# Editing an antibody Fv against molybdopterin synthase

Target, the molybdopterin synthase catalytic subunit from Rhodobacterales (possibly one domain): MSAPATGLRVVVQEAPFDFGAECAAFAEGRTDMGAVVTFAGMVRDDTGTLDAMEIEHYPGMTERALEGIAAEAQARWSLGEVLVIHRYGRMAPGERIMMVATAAPTAATPSRRPNT

Starting Fv, heavy chain (HC) and light chain (LC): VH: DVQLQESGPSLVKPSQTLSLTCSVTGDSITNSFWSWIRKFPGNRLEYMGYVYVYGITFYNPSLKSRISITRDTSKNQYYLDLNSVTTEDTATYYCANLRKGYWGQGTLVTVSA VL: DIVLTQSPATLSVTPGNSVSLSCRASQSVEEYLHWYQQKSHESPRLLIKYASTLHSGIPSRFRGRGRGTRFRLSINSVETEDFGMYFCQQNESENPTFGGGTKLEIK

Backbone model:
Amino acid sequence: MSAPATGLRVVVQEAPFDFGAECAAFAEGRTDMGAVVTFAGMVRDDTGTLDAMEIEHYPGMTERALEGIAAEAQARWSLGEVLVIHRYGRMAPGERIMMVATAAPTAATPSRRPNT
Amino acid sequence: DVQLQESGPSLVKPSQTLSLTCSVTGDSITNSFWSWIRKFPGNRLEYMGYVYVYGITFYNPSLKSRISITRDTSKNQYYLDLNSVTTEDTATYYCANLRKGYWGQGTLVTVSA
Amino acid sequence: DIVLTQSPATLSVTPGNSVSLSCRASQSVEEYLHWYQQKSHESPRLLIKYASTLHSGIPSRFRGRGRGTRFRLSINSVETEDFGMYFCQQNESENPTFGGGTKLEIK
């Protein structure tokens, strides 16, 4: 079967996630990462009439769909760590739908010319 | 109360593009998996691909770059385009939501000169 | 691709008797294995999801079991409406696949 790519973690869950806590924990202990970017998506109600958004969870397929996109991004931008947490089911406006955290390896140490 | 209906030509010539529409009523296509599956003569089923939330797609590698699945959420429709067809693409084509068990009636497409 | 091999290819049965259909995966699909019925001139009908969960509206005479690479669909006391094709389908891998089918026919 397929195993997840190194440094790639996709979590599909119904329950809310703690965005602040997840961001704080992300890439903890990785000394080879130089940049971290985090993002969260929200349920919006642009018209004021939306009671809820519902996202279908098809176990197996949802995970593979999100893993595929995350792996493509990881390869395209040479990311060392990728975390995706995506909710499913019913969510009200203002709830977080998903988050992404990415880390890129530290670029080469800035070069120094020898003094003298 | 959810209904899926395939529409499109029943006869397509080799080398042309096969284009089908799935019209969905009773449910929104926006945040769910919407698939195309085909059944060949001899009862073999082949999963062709899906479109999902945010427009995420998956295509069966055996169809390589010949397949495109798109959607129009304002019309609540999604589409199949299969390029460069041959007689081996003759099959009954189904649109489906596999998670919920919804299938269209199927449409037979014959590829013949 | 994960190959699903169904056996037997054809199963002849007298109504009232019980049968068991086999699906074997070329590698583990965990519980991500589903069963469908397709009668002549009809669309496939979902029977069992995730190896053992009966889909809404499906009679309890259908029972699924298995995990990993070996799965079975049982039909207790086959009824005349049960004759037709049966397919297994997995969605553990990126490319979902179907088995080749078992034809259930009257003996």

The site centred on the target's Met53–Gly60 loop and the following helix, which carried Met61, Thr62, Arg64, Ala65 and Ile69. Numbering is sequential along each chain, and residues without an HC or LC label belong to the target. Every structure and effect described here was predicted, and none was measured. Each mutant was compared with the baseline, the best design up to that point.

## Heavy-chain contacts with the loop and helix

HC Asn31Gly with LC Tyr50Asn came out ahead in the prediction and became the baseline. HC Gly31 kept the backbone hydrogen bond to Glu56 but gave up contacts with Glu54 and Ile55, while LC Asn50 no longer reached Tyr58 or Pro59. HC Tyr52 gained a hydrogen bond to Thr62, and HC Ile56 met Ala65. Smaller side chains may have let the Fv settle differently.

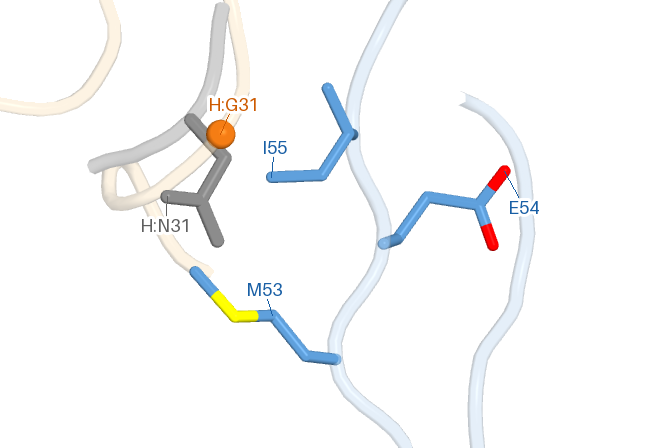
HC Asn31Gly beside Met53, Glu54 and Ile55, with the old side chain gray, the new orange and target residues blue. The close-ups each come from a single predicted structure, whose polar contacts are dashed; the discussion ignores those that don't recur across predictions.

For HC Tyr52Val with HC Ile56Trp, the predicted effect was strongly negative. HC Tyr52 had hydrogen-bonded to Thr62 and the Glu56 backbone, whereas valine, short and nonpolar, made no lasting contact. HC Trp56 lay against Leu66 and Ile69 instead of Ala65 and Ile69, apparently without compensating.

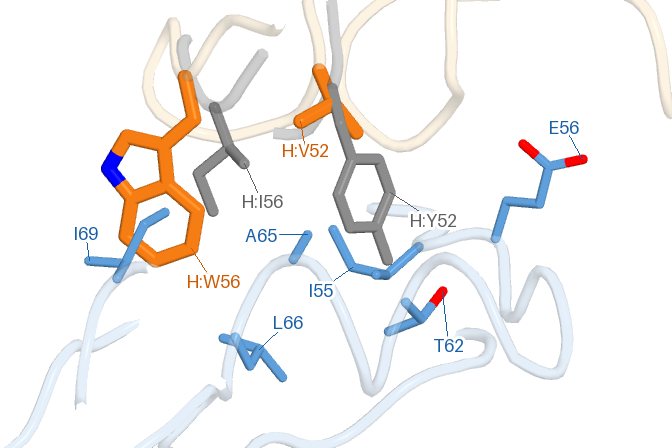
HC Tyr52Val and HC Ile56Trp with Ile55, Glu56, Thr62, Ala65, Leu66 and Ile69.

HC Gly31Ala with HC Phe33Arg fell far behind in the prediction, and the Fv could not be placed reliably. HC Phe33 had rested against Tyr58, Met61 and Thr62, a largely nonpolar surface that probably suited a charged side chain poorly.

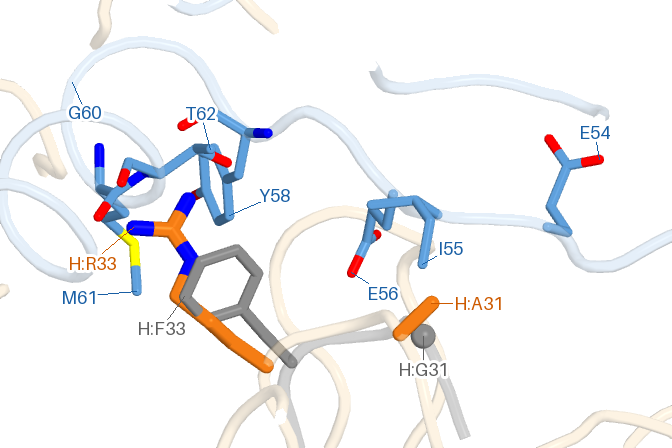
HC Gly31Ala and HC Phe33Arg laid onto the earlier pose, with Glu56, Tyr58, Met61 and Thr62.

The predicted effect of HC Gly31Ile with HC Ile56Val was also strongly negative, again without a dependable pose. A branched residue at HC 31 might have hindered backbone pairing with Glu56, and valine shortened the side chain facing Ala65 and Ile69, but neither explanation could be checked.

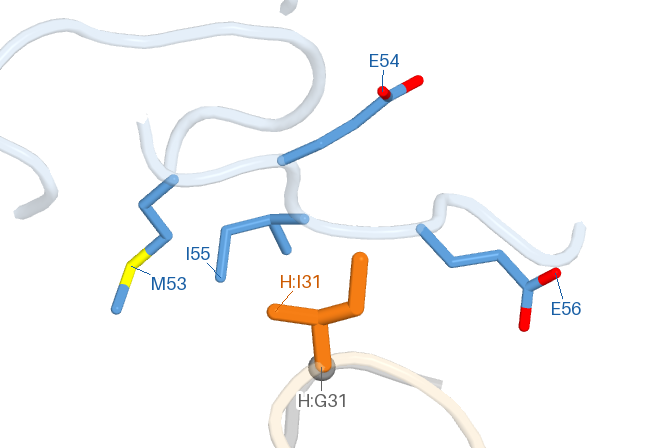
HC Gly31Ile near Met53, Glu54, Ile55 and Glu56.

HC Gly31Tyr with HC Tyr52Phe came out behind in the prediction. HC Tyr31 kept the backbone bond and added contacts with Met53 and Ile55. HC Phe52 still touched Thr62 but, lacking a hydroxyl, lost the hydrogen bonds to Thr62 and the Glu56 backbone, which may have outweighed the added packing.

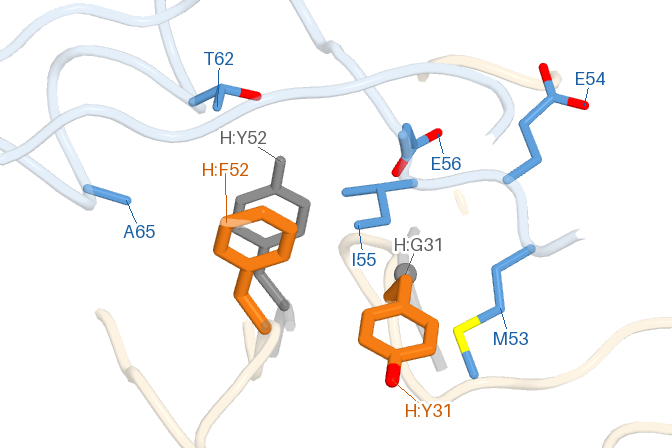
HC Gly31Tyr and HC Tyr52Phe with Met53, Ile55, Glu56 and Thr62.

Combining HC Tyr50Met with HC Tyr54Thr had a strongly negative predicted effect. HC Met50 stayed against Met61, but HC Thr54 exchanged the tyrosine's hydrogen bond and packing with His86 for contact with Ile97. HC Phe33 lost its backbone bond to Glu56 and left Met61 and Thr62, suggesting that the neighbouring rings had helped position it.

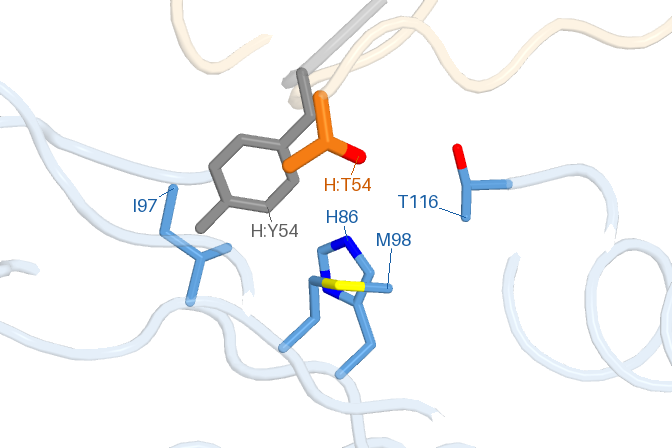
HC Tyr54Thr near His86, Ile97 and Met98, with the old binder laid onto the new pose.

## The surface around Tyr58 and Met61

HC Tyr52Leu with HC Arg99Lys finished behind in the prediction. HC Lys99 preserved the arginine's contacts with Glu56 and Tyr58 and its hydrogen bond to the His57 backbone. HC Leu52 lost steady contact with the target, making the missing tyrosine the likelier cause.

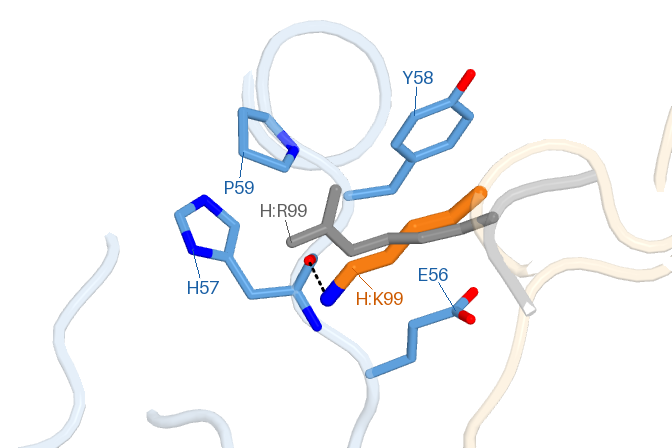
HC Arg99Lys with Glu56, His57, Tyr58 and Pro59.

For HC Val53Leu with LC Asn91Pro, the predicted effect was negative. HC Leu53 made fuller contact with Ile55. LC Pro91 remained against Tyr58 but lost the asparagine's hydrogen bond to it and its contact with Met61. Proline cannot donate a hydrogen bond and restricts the backbone, either of which may have mattered.

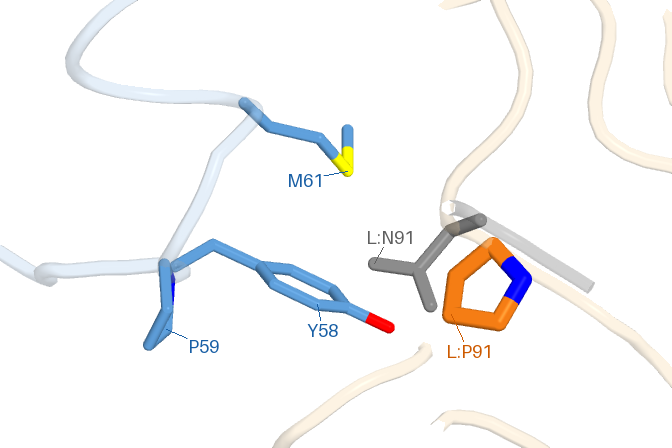
LC Asn91Pro with Tyr58, Pro59 and Met61.

HC Phe33Gly with HC Tyr54Leu came out far behind in the prediction and gave no trustworthy pose. The edits removed the rings facing Tyr58, Met61 and Thr62 in one place and His86 in another, plausibly leaving too little surface to seat the Fv.

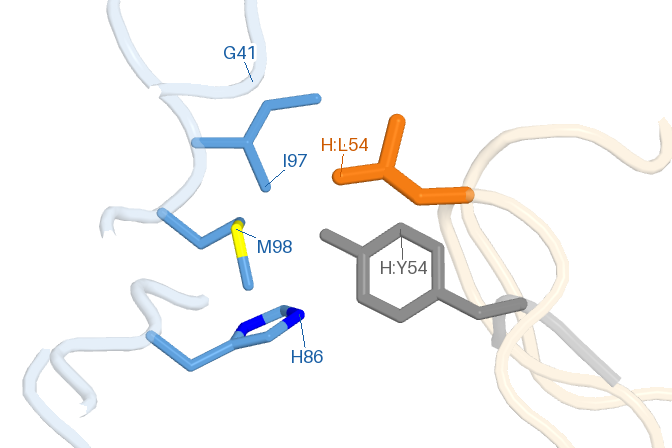
HC Tyr54Leu near Gly41, His86, Ile97 and Met98.

HC Arg99Ala with LC Asn95Pro came out about level in the prediction and was not kept. HC Ala99 touched Tyr58 but lost Glu56 and His57, and neither residue at LC 95 made steady contact. LC Glu94 gained a salt bridge to Arg64, possibly offsetting the losses.

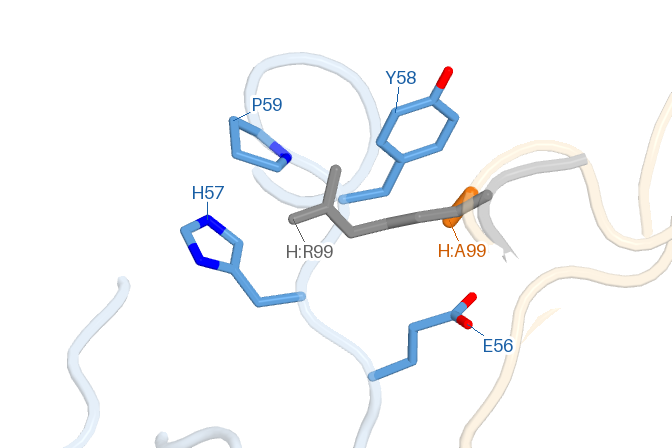
HC Arg99Ala with Glu56, His57, Tyr58 and Pro59.

The predicted effect of HC Phe33Trp with LC Glu94Arg was strongly negative. HC Trp33 covered the same patch plus Ala65 but lost the backbone bond to Glu56, perhaps because the larger ring displaced the loop. LC Arg94 formed a salt bridge with Glu72, yet also placed a positive charge against Arg64.

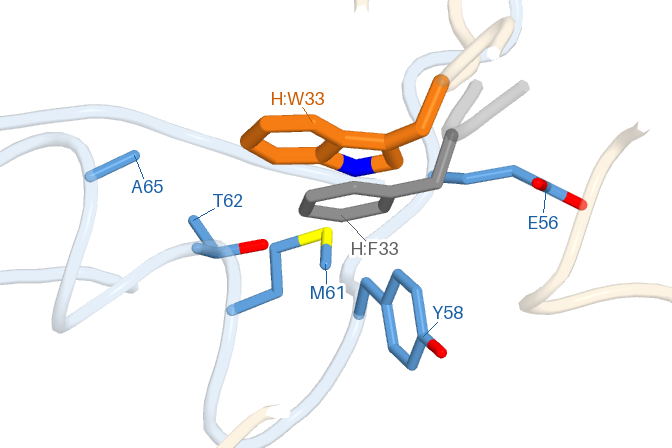
HC Phe33Trp with Glu56, Tyr58, Met61, Thr62 and Ala65.

HC Ser32Gly with LC Asn91Ser had a positive predicted effect, and this mutant became the baseline. HC Gly32 only grazed Glu56, and HC Tyr52 lost Thr62 and Ala65. However, LC Ser91 stayed against Tyr58 and formed a backbone hydrogen bond with Met61. LC Gln89 took over the hydrogen bond to Tyr58, HC Leu98 met that ring, and LC Tyr32 reached Pro59. The smaller residues may have allowed a closer fit here.

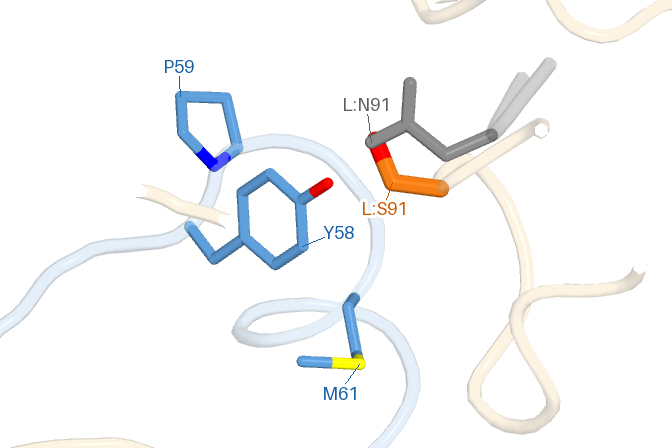
LC Asn91Ser with Tyr58, Pro59 and Met61.

HC Tyr50Gln with HC Asn97His landed far behind in the prediction. HC His97 retained the hydrogen bond to Glu56, but HC Gln50 scarcely reached Met61. HC Phe33 lost Thr62 and its backbone bond to Glu56, as in the mutant containing HC Met50, consistent with a supporting role for HC Tyr50.

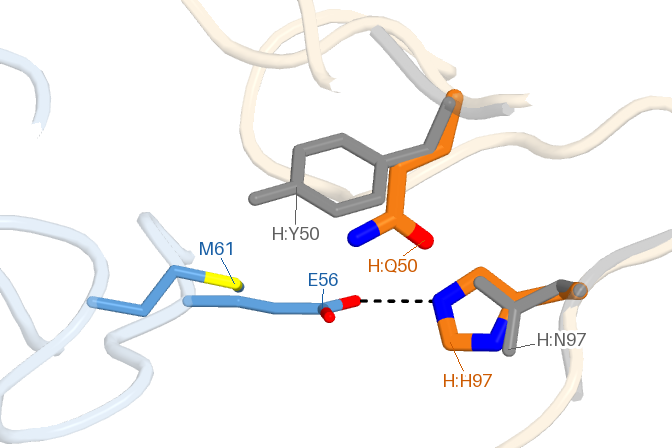
HC Tyr50Gln and HC Asn97His with Glu56 and Met61, the old binder laid onto the new pose.

## Contacts at Arg64, Glu56 and their neighbours

LC Glu92Leu with LC Pro96Trp had a negative predicted effect. Leucine removed the salt bridge to Arg64 and only brushed Met61. LC Trp96 added Tyr58 to the proline's Met61 contact, but HC Leu98 lost Tyr58 and HC Phe33 lost Thr62, suggesting crowding.

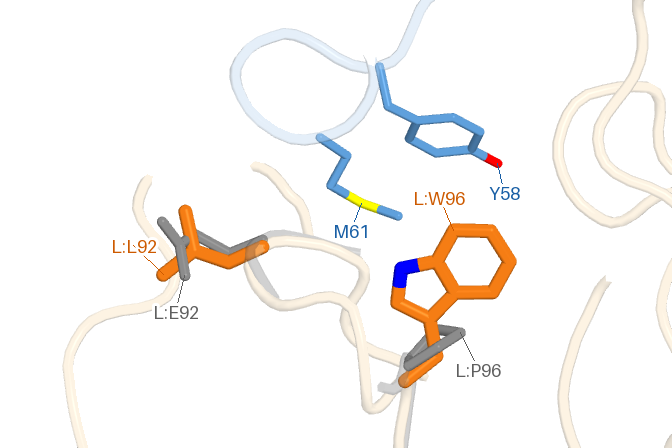
LC Glu92Leu and LC Pro96Trp with Tyr58 and Met61, the old binder laid onto the new pose.

HC Lys100Arg with LC Pro96Trp likewise came out behind in the prediction. HC Arg100 turned a marginal contact with Glu56 into a salt bridge, and LC Trp96 again touched Tyr58 and Met61. However, HC Phe33 lost Thr62, HC Tyr50 lost Met61 and HC Ile56 lost Ile69. The tryptophan was the shared suspect, though it was never tested alone.

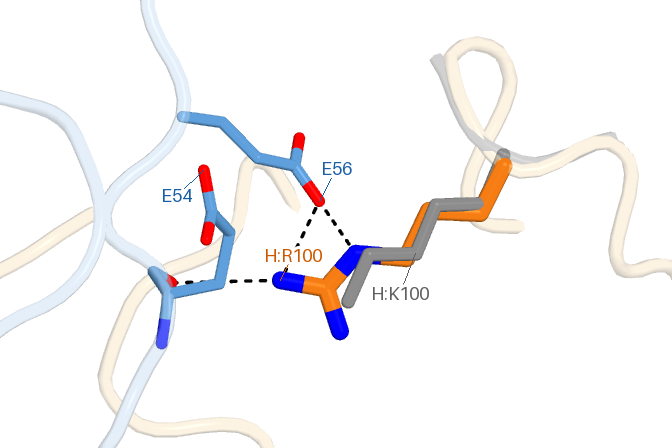
HC Lys100Arg with Glu54 and Glu56, the old binder laid onto the new pose.

For HC Gly31Asn with HC Asn97Thr, the predicted effect was negative. The restored HC Asn31 regained Glu54 and Ile55, but the shorter HC Thr97 lost the hydrogen bond to Glu56, and LC Gln89 lost its bond to Tyr58. Peripheral contacts apparently did not replace these central ones.

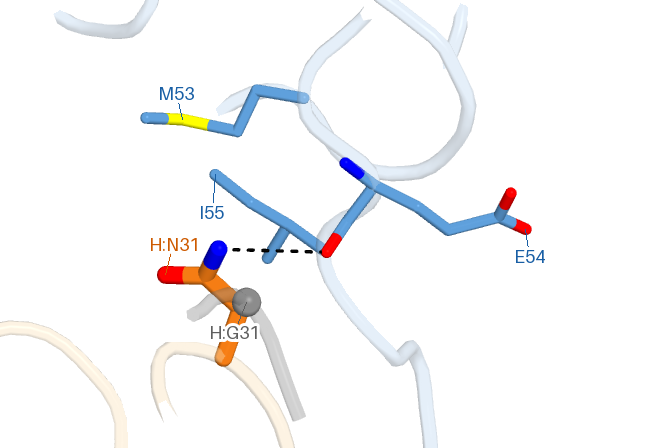
HC Gly31Asn with Met53, Glu54 and Ile55.

HC Phe33Leu with LC Tyr32Ser ended far behind in the prediction. HC Leu33 kept Met61 and the backbone bond to Glu56 but lost Tyr58 and Thr62. LC Ser32 lost Pro59 and Gly60, and the backbone bond between LC Ser91 and Met61 disappeared. The smaller side chains probably could not cover what the rings had.

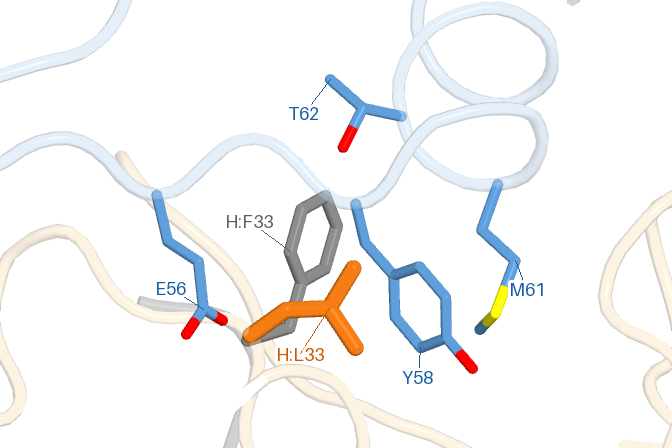
HC Phe33Leu with Glu56, Tyr58, Met61 and Thr62.

## What the target favored

The best design carried HC Asn31Gly, HC Ser32Gly, LC Tyr50Asn and LC Asn91Ser. It came out far ahead of the start in the prediction, with moderate confidence in its modelled interface.

Final sequence: VH: DVQLQESGPSLVKPSQTLSLTCSVTGDSITGGFWSWIRKFPGNRLEYMGYVYVYGITFYNPSLKSRISITRDTSKNQYYLDLNSVTTEDTATYYCANLRKGYWGQGTLVTVSA VL: DIVLTQSPATLSVTPGNSVSLSCRASQSVEEYLHWYQQKSHESPRLLIKNASTLHSGIPSRFRGRGRGTRFRLSINSVETEDFGMYFCQQSESENPTFGGGTKLEIK

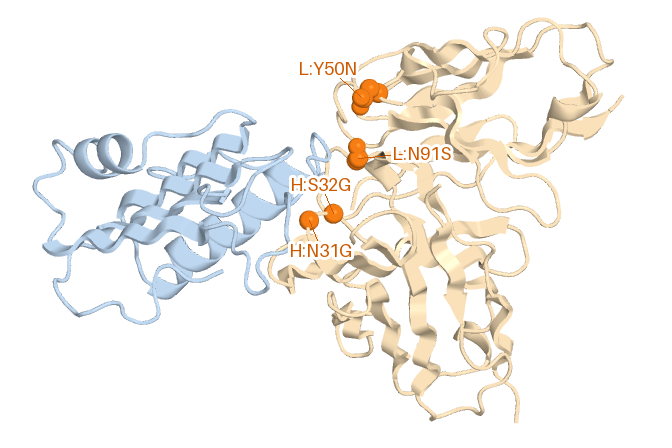
The final complex, with the target pale blue, the binder pale orange and side chains differing from the start as orange spheres.

Because edits came in pairs, preferences at single positions remain inferences. The predictions favored hydrogen bonds to Glu56 from the backbones of HC Gly31 and HC Phe33 and the side chains of HC Tyr52 and HC Asn97. Around Tyr58, Pro59 and Met61, they favored phenylalanine at HC 33, tyrosines at HC 50 and LC 32, and compact residues at LC 91 and LC 96. At the edges, acidic LC Glu92 complemented Arg64 and nonpolar HC Ile56 met Ile69. Small residues suited HC 31 and HC 32, while HC 99 appeared more tolerant.

The predictions argued against replacing HC Phe33, HC Tyr50 or HC Tyr52, and against replacing HC Tyr54, although it made no steady contact in the final model. They also disfavored enlarging HC 31 or LC 96, and adding contacts or salt bridges at the expense of the fit along Glu56–Met61.